Substitution trials on a nanobody against RuvB

The starting design was a 118-residue nanobody modelled against a segment of the bacterial Holliday junction DNA helicase RuvB. All structures and binding outcomes described here were computed, and none was measured.

Target sequence: MRDFAQIMGDGVIDDLITDKALTMLDVDHEGLDYVDQKILRTMIEMYGGGPVGLGTLSVNIAEERETVEDMYEPYLIQKGFIMRTRSGRVATAKAYEHLGYEYNEK

Starting nanobody sequence: QVQLQESGGGLVQPGGSLRLSCAASGSTSGINVMGWYRQVPGKERELVATIIRDGDTAFADSARGRFTISRGNAKNTVYLQMNNLKPEDTAVYYCWSPNTGDKPSLTWGQGTQVTVSS

Backbone model:
Amino acid sequence: MRDFAQIMGDGVIDDLITDKALTMLDVDHEGLDYVDQKILRTMIEMYGGGPVGLGTLSVNIAEERETVEDMYEPYLIQKGFIMRTRSGRVATAKAYEHLGYEYNEK
Amino acid sequence: QVQLQESGGGLVQPGGSLRLSCAASGSTSGINVMGWYRQVPGKERELVATIIRDGDTAFADSARGRFTISRGNAKNTVYLQMNNLKPEDTAVYYCWSPNTGDKPSLTWGQGTQVTVSS
């Protein structure tokens, strides 16, 4: 958010400015934008949560491999939404819960 | 519908080992991903390890090198072997699996307590 705050002309970010920054970036409360969410929904709805290879994922979401691997995956991995395996990417329980899919406890 | 049941938890001294089991029952033919989470009371669940049908695995940094995950011969049971246990590993351990179908969903087990204490 520091770069966005400097664009807005203020070096100090408060809660209101932070909320406006997130809205202008069109991100959810975990910082996921449309493409992040599309990645997770594709993995979950079309591939049963994975594993999904980078090439297959990139084609399905209409993004270049480099964009997915370098721009989107690091944050999704850091926040715990996906994991890499040798067979591809796997969506985690956090991804399912974040996007509001049903779960059965007990 | 899938049901998951964990077992193998208990009390162990630091440096010790435990093996957790998760048995899946019901409509298990569609299970591709199974994994383990753990939760300390008052904290969010933490991913520990994941295994997929073909045997590939993934681990959180806290588990890497000390834990292994495997599937049983029938592929409906997953094992978490925990070695060199530390007090920080004390938690309720949950087995987790997504369900396949028209509406994606996930199943959690009931949990098994692991306590690492001197």

Residues are numbered sequentially along each chain, not by an antibody scheme. Target residues are identified as such, and all others belong to the nanobody.

In CDR1, Asn32 hydrogen-bonded to the backbone of target Gly50 and Val33 rested on target Val90. In CDR2, Ile52 met target Pro51, Asp54 and Asp56 hydrogen-bonded to target Ser87, and Ala58 joined framework Leu47 against target Met83. CDR3 placed Trp96 on target Thr92 and Ala93, and Pro98 on target Tyr96. Leu106 and framework Trp108 paired with the target's backbone near its C-terminus. Elsewhere in the framework, Tyr37 hydrogen-bonded to the backbone of target Ala93, and Arg45 formed a salt bridge with target Glu105.

Trial 1. Owing to Val33→Ile + Asp102→Pro, the predicted complex strengthened greatly, and this variant became the incumbent. Val33 had reached only target Val90, whereas isoleucine, one carbon larger, also lay against target Gly49 and Gly50. Glycines leave a loop's backbone exposed, which may suit a nonpolar neighbour. Position 102 in CDR3 had no lasting target contact before or after, though proline could have stiffened the loop. The two contributions could not be separated.

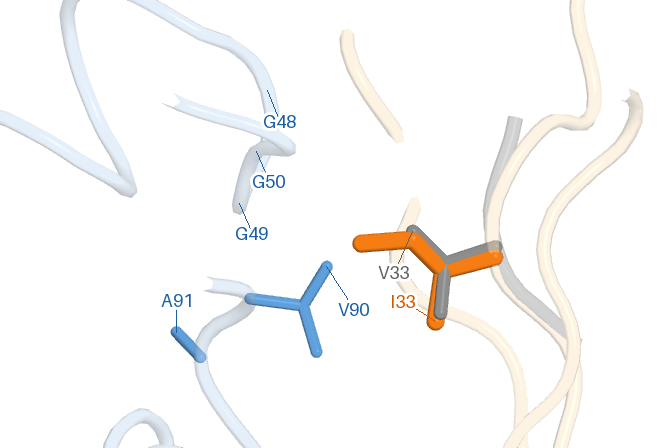
Val33→Ile, with the old side chain in gray, the new one in orange, and target residues including Gly49, Gly50 and Val90 in blue. Here and below, any dashes link polar atoms that lie close in one sampled model; the description keeps to bonds found in a majority of the models.

Trial 2. Ile33→Leu + Phe59→Arg greatly weakened predicted binding, and the incumbent stayed. Leucine still met target Gly49 and Val90 but missed target Gly50, so the position of the branch may matter. Residue 59 only grazed target Met83 in either form. Tyr37 also lost a hydrogen bond that it made in the incumbent to the backbone of target Lys94.

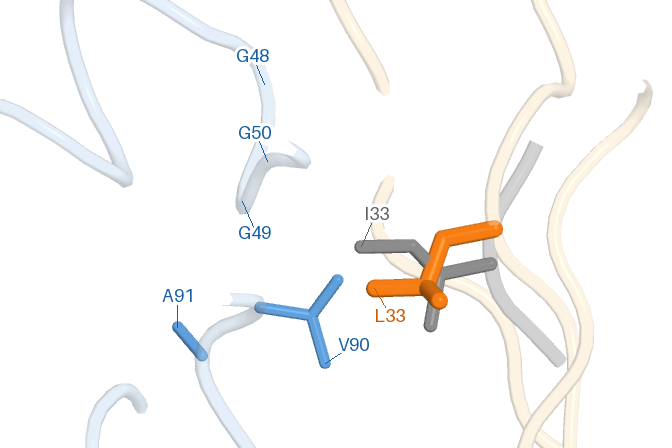
Ile33→Leu beside target Gly49, Gly50 and Val90.

Trial 3. With Ile33→Val + Ile52→Leu swapped in, the nanobody ended up a far weaker predicted binder and was set aside. Valine withdrew from target Gly49 and Gly50, while Leu52 kept target Pro51 and added target Thr85. Hydrogen bonds disappeared from Asn32 to target Gly50, Tyr37 to target Lys94 and Trp108 to target Glu97, suggesting a poorer fit well beyond the substituted sites.

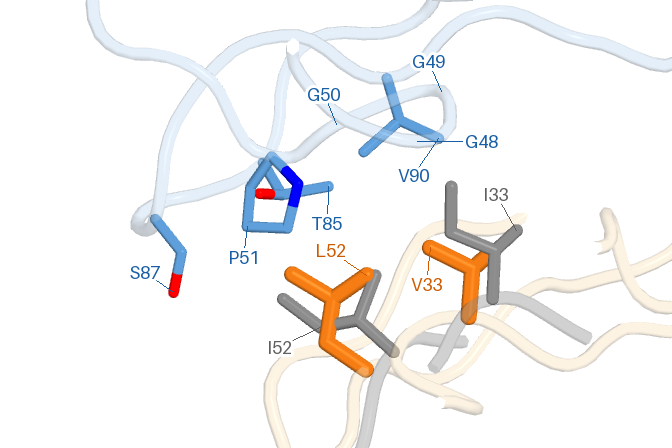
Ile33→Val + Ile52→Leu near target Gly49, Gly50, Pro51, Thr85 and Val90.

Trial 4. Once Pro98→Lys + Leu106→Tyr were in the sequence, predicted affinity was far lower, and neither was kept. In the incumbent, Pro98 lay on target Tyr96, and Leu106 nestled among target Ala93, Tyr96 and Tyr103. A long charged chain and a bulky ring may fit this largely nonpolar patch poorly, but the variant could not be placed reliably, so its contacts were unknown.

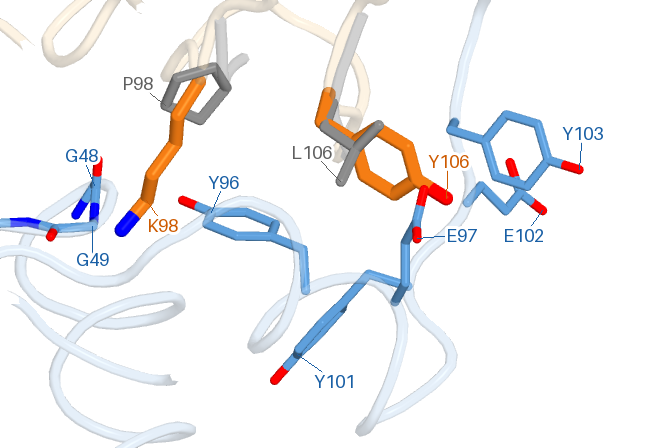
Pro98→Lys + Leu106→Tyr laid onto the earlier design's pose, near target Tyr96, Glu97 and Tyr103.

Trial 5. Here Ala58→Ile + Ser105→Phe was examined. Modelled binding was greatly diminished, and the incumbent stood. Ile58 extended from target Met83 to target Thr85, and Phe105 leaned on target Tyr103 where serine had met target Glu102. Ile52 gained packing, and Asp56 and Leu106 gained hydrogen bonds. However, Leu47 left target Met83, Leu106 left target Tyr103, and Tyr37 lost its bond to target Lys94. The larger side chains may have displaced their own neighbours.

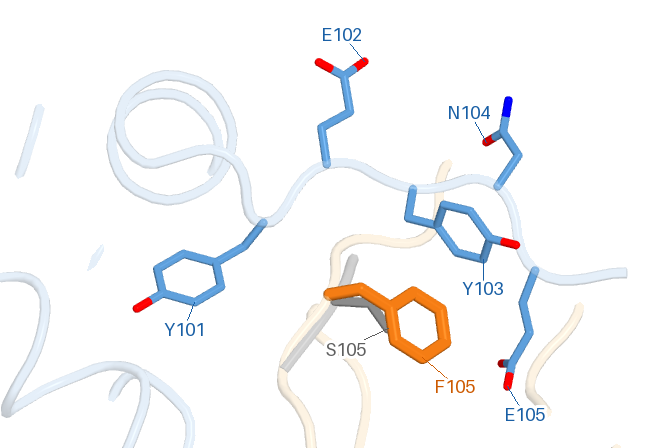
Ser105→Phe alongside target Glu102, Tyr103 and Asn104.

Trial 6. Owing to Ile33→Tyr + Pro98→Arg, the modelled complex weakened sharply, and the pair was dropped. Compact residues facing the target's glycine loop and target Tyr96 had given way to much larger, more polar ones. Crowding was a plausible cause, although there was no dependable pose in which to check it.

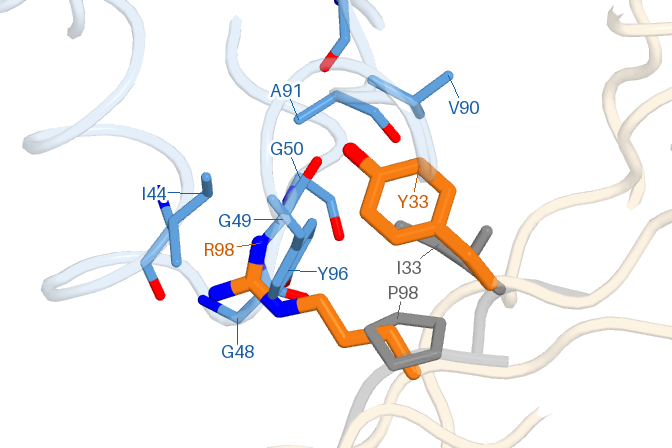
Ile33→Tyr + Pro98→Arg laid onto the earlier design's pose, near target Gly49, Val90 and Tyr96.

Trial 7. Ile52→Tyr + Lys103→Arg weakened computed binding greatly, leaving the incumbent in place. Ile52 had sat against target Pro51, while Lys103 only brushed target Glu102. Arginine preserved the charge, making the aromatic ring at 52 the larger chemical change, but the variant's position on the target was too uncertain to assign a cause.

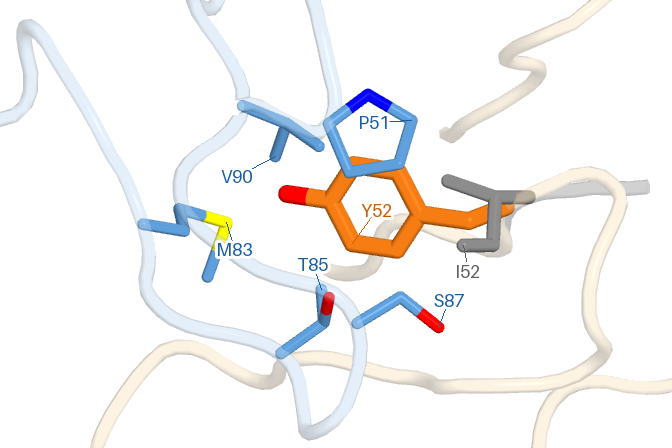
Ile52→Tyr laid onto the earlier design's pose, near target Pro51, Thr85 and Val90.

Trial 8. Swapping in Ile52→Leu + Ala58→Ile gave a much weaker predicted binder, which was not retained. Both positions kept their old partners and reached target Thr85, and Leu52 also touched target Val90. Meanwhile, Asn32 and Tyr37 lost their bonds to target Gly50 and Lys94, and Arg45 lost the incumbent's salt bridge to target Glu97. Extra packing in CDR2 seemed to come at the expense of polar contacts elsewhere.

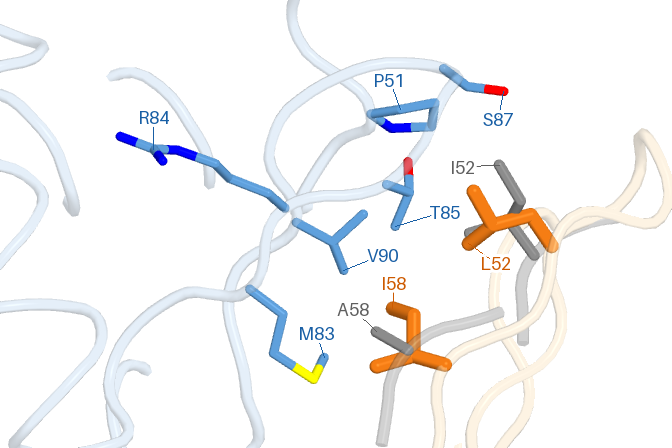
Ile52→Leu + Ala58→Ile beside target Pro51, Met83, Thr85 and Val90.

Trial 9. Once Ile33→Val + Phe59→Asn were introduced, expected affinity was much lower, and the incumbent remained. Valine again touched only target Val90, and Asn32 again lost its bond to target Gly50. Asn59 skimmed target Met83 as phenylalanine had. The recurring loss suggested that Ile33 helped seat CDR1, though removing the ring at 59 may have carried its own cost.

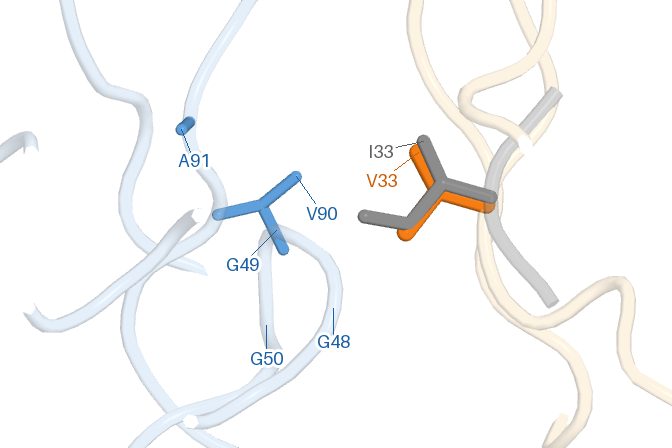
Ile33→Val beside target Gly49, Gly50 and Val90.

Trial 10. Here Ile33→Lys + Thr57→His was tested. Predicted binding was much diminished, and the variant was discarded. Lysine put a charge where isoleucine had covered target Gly49, Gly50 and Val90, none of which offers a countercharge. Thr57 had made only glancing contact with target Arg84 and Thr85. No trustworthy pose emerged, so any penalty for burying that charge remained conjecture.

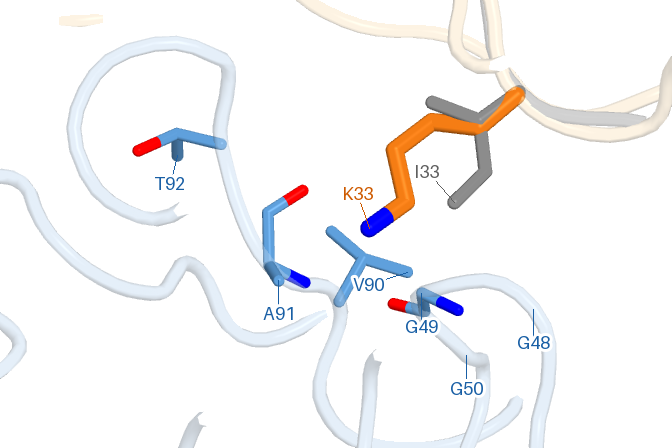
Ile33→Lys laid onto the earlier design's pose, near target Gly49, Gly50 and Val90.

Trial 11. Owing to Ile52→Thr + Asp56→Glu, the computed complex became far weaker, and the incumbent held. Threonine still touched target Pro51 but offered it less nonpolar surface. The longer Glu56 lay along target Arg86 and Ser87 and still bonded to that serine, but lacked aspartate's hydrogen bond to its backbone. Tyr37 also lost its bond to target Lys94.

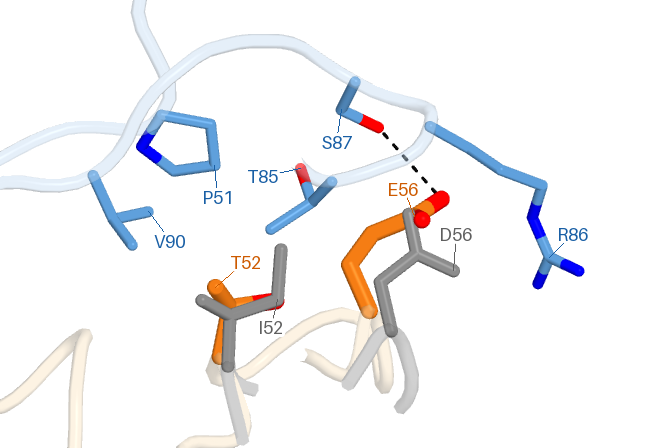
Ile52→Thr + Asp56→Glu near target Pro51, Arg86 and Ser87.

Trial 12. Ala58→Ile + Ser105→Leu sharply weakened predicted binding and was not carried forward. Ile58 again added target Thr85, Leu105 spread from target Glu102 to target Tyr101 and Tyr103, and Asp56 gained a bond to the backbone of target Arg86. Yet Ile33 came away from target Val90, and Tyr37 from target Lys94. As in trial 5, added bulk may have shifted the nanobody's seating.

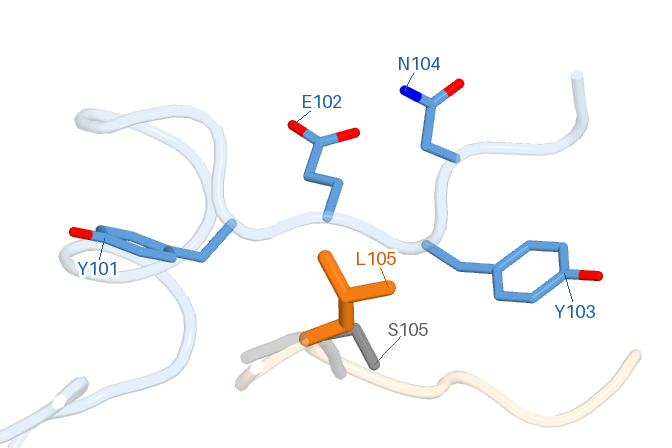
Ser105→Leu alongside target Tyr101, Glu102 and Tyr103.

Trial 13. With Ala58→Gly + Asn99→Trp swapped in, the design ended up a far weaker modelled binder, and the incumbent was kept. Glycine removed the methyl group that had rested on target Met83, leaving only faint contact with that strand. Position 99 found no stable target partner as either residue, and the bond from Tyr37 to target Lys94 was lost. Reduced packing or altered loop shape could have been responsible.

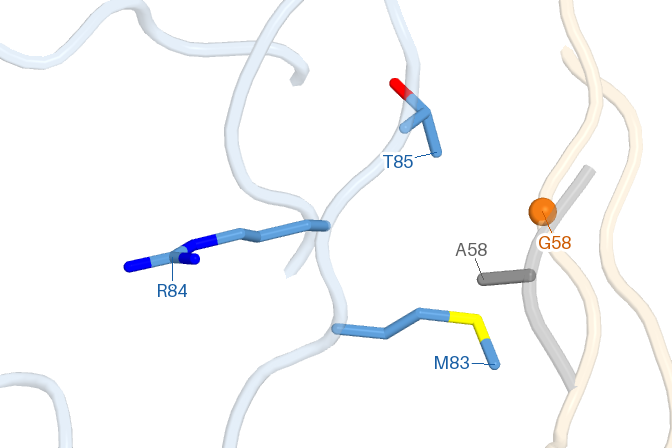
Ala58→Gly beside target Met83, Arg84 and Thr85.

Trial 14. Once Trp96→Tyr + Ser105→Asn were in place, computed affinity was far lower, and neither was adopted. The smaller ring at 96 kept target Ala93 but lost target Thr92, while Asn105 met target Glu102 just as serine had. Ile52 picked up target Thr85 and Val90, evidently without compensating. The broad face of tryptophan may cover the start of the target helix better.

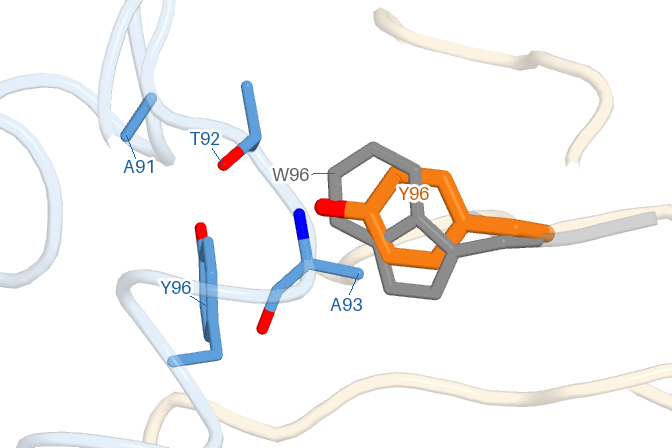
The nanobody's Trp96→Tyr near target Thr92, Ala93 and Tyr96.

Trial 15. Here Ile52→Asn + Phe59→Leu was examined. Predicted binding fell steeply, and the incumbent stayed. Asn52 remained against target Pro51, presenting a polar amide to a nonpolar ring, probably a poorer match. Leu59 gave up the slight contact with target Met83. Asp56 shifted its packing from target Arg86 to target Ser87, and the links from Tyr37 to target Lys94 and Arg45 to target Glu97 were lost.

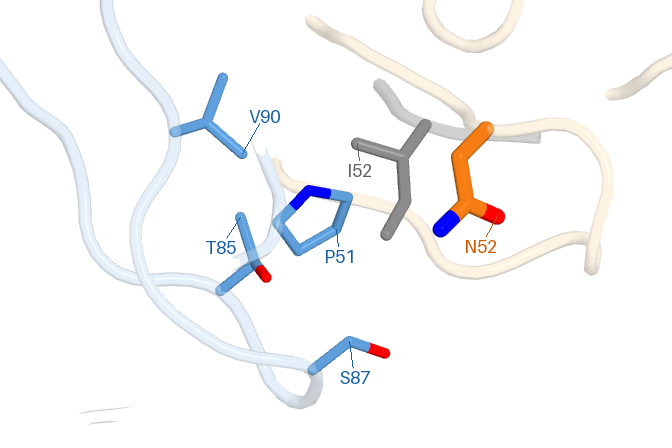
Ile52→Asn near target Pro51, Thr85 and Val90.

Trial 16. Owing to Pro98→Ser + Thr100→Ala, the predicted complex strengthened, and this variant became the incumbent. Serine kept proline's contact with target Tyr96, and position 100 had no persistent contact in either form. The gains appeared elsewhere, as Asn32 added a hydrogen bond to the backbone of target Gly48 and Ile52 reached target Val90. Releasing proline's constraint may have let the loops settle, although Ala100 could also have contributed.

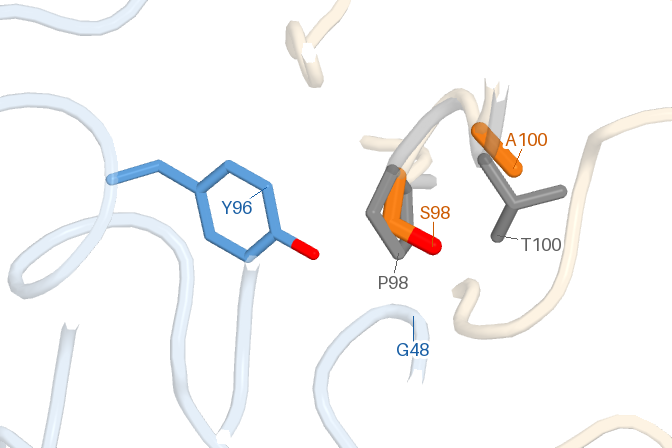
Pro98→Ser + Thr100→Ala with target Gly48 and Tyr96.

Trial 17. Arg53→Asp + Asp56→Glu weakened modelled binding relative to the new incumbent and was dropped. Glu56 stretched along target Thr85, Arg86 and Ser87. It still bonded to the serine, but its backbone partner changed from target Ser87 to target Arg86, and Asp54 lost its own bond to target Ser87. Position 53 had no regular target contact either way, though another acid beside Asp54 might have disturbed CDR2.

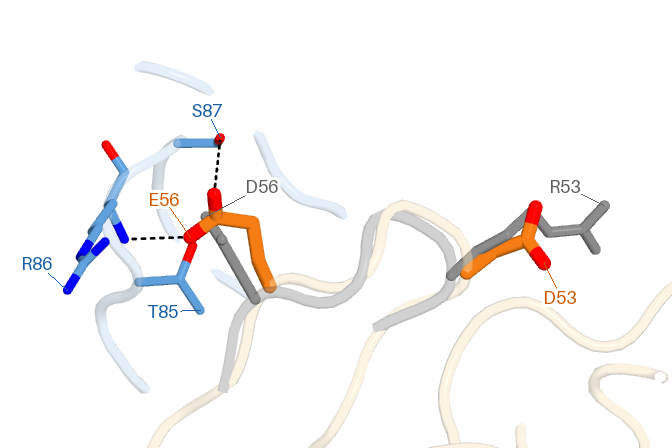
Arg53→Asp + Asp56→Glu with target Thr85, Arg86 and Ser87.

Trial 18. Swapping in Asp56→Glu + Ala58→Asn produced a weaker predicted binder, and the incumbent stood. Glu56 preserved the bonds to target Ser87 and added others to target Thr85 and the backbone of target Arg86. Asn58 touched target Thr85 as well as target Met83. In exchange, Ile52 lost target Val90, Asp54 lost target Ser87, and Trp96 lost target Tyr96. Framework Glu44 also approached the like-charged target Glu30. These costs apparently outweighed the local gains.

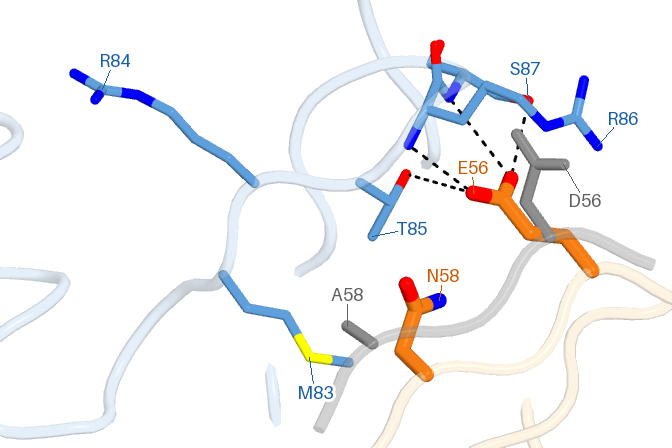
Asp56→Glu + Ala58→Asn beside target Met83, Thr85, Arg86 and Ser87.

The best design overall came from trial 16 and carried Val33→Ile + Pro98→Ser + Thr100→Ala + Asp102→Pro. It was predicted to bind far better than the starting design, and its interface was modelled with confidence.

Final nanobody sequence: QVQLQESGGGLVQPGGSLRLSCAASGSTSGINIMGWYRQVPGKERELVATIIRDGDTAFADSARGRFTISRGNAKNTVYLQMNNLKPEDTAVYYCWSSNAGPKPSLTWGQGTQVTVSS

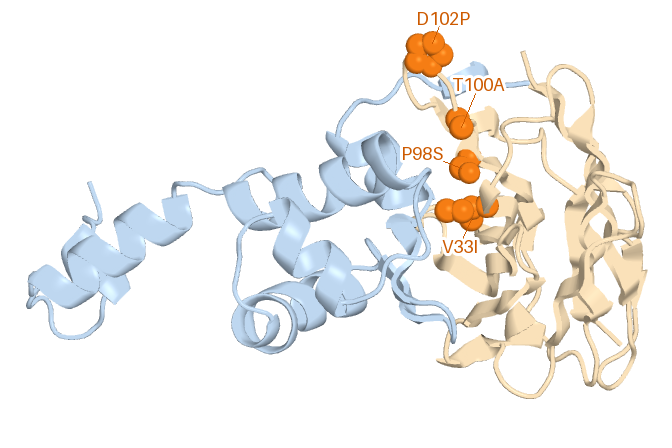
The whole final complex, with the target in pale blue, the nanobody in pale orange and the side chains that differ from the start as orange spheres.

Because substitutions came in pairs, preferences at single positions are inferences. At the target's Gly48 to Pro51 loop and nearby Val90, the predictions favored Asn32 for hydrogen bonding to exposed backbone and nonpolar, beta-branched isoleucine at 33 and 52, although Ile33 retained only target Gly49 in the final model. They favored short acidic side chains at 54 and 56 for target Ser87, and a small alanine at 58 beside Leu47 on target Met83, with Phe59 left in place.

Over the target helix bearing Ala93 and Tyr96, the favored design used aromatic Tyr37, Trp96 and Trp108, aliphatic Leu106 and a small residue at 98. Pro104 rested on target Ile44, Glu45 and Tyr101, and position 105 stayed serine. The backbone of Leu106 paired with target Glu102 and Asn104, and that of Trp108 with target Asn104. The predictions disfavored variants that replaced either isoleucine, put long basic residues at 98, lengthened Asp56, or enlarged 58 or 105. Overall, they favored compact changes that preserved the hydrogen bonds across the interface over those that gained local contact while losing it elsewhere.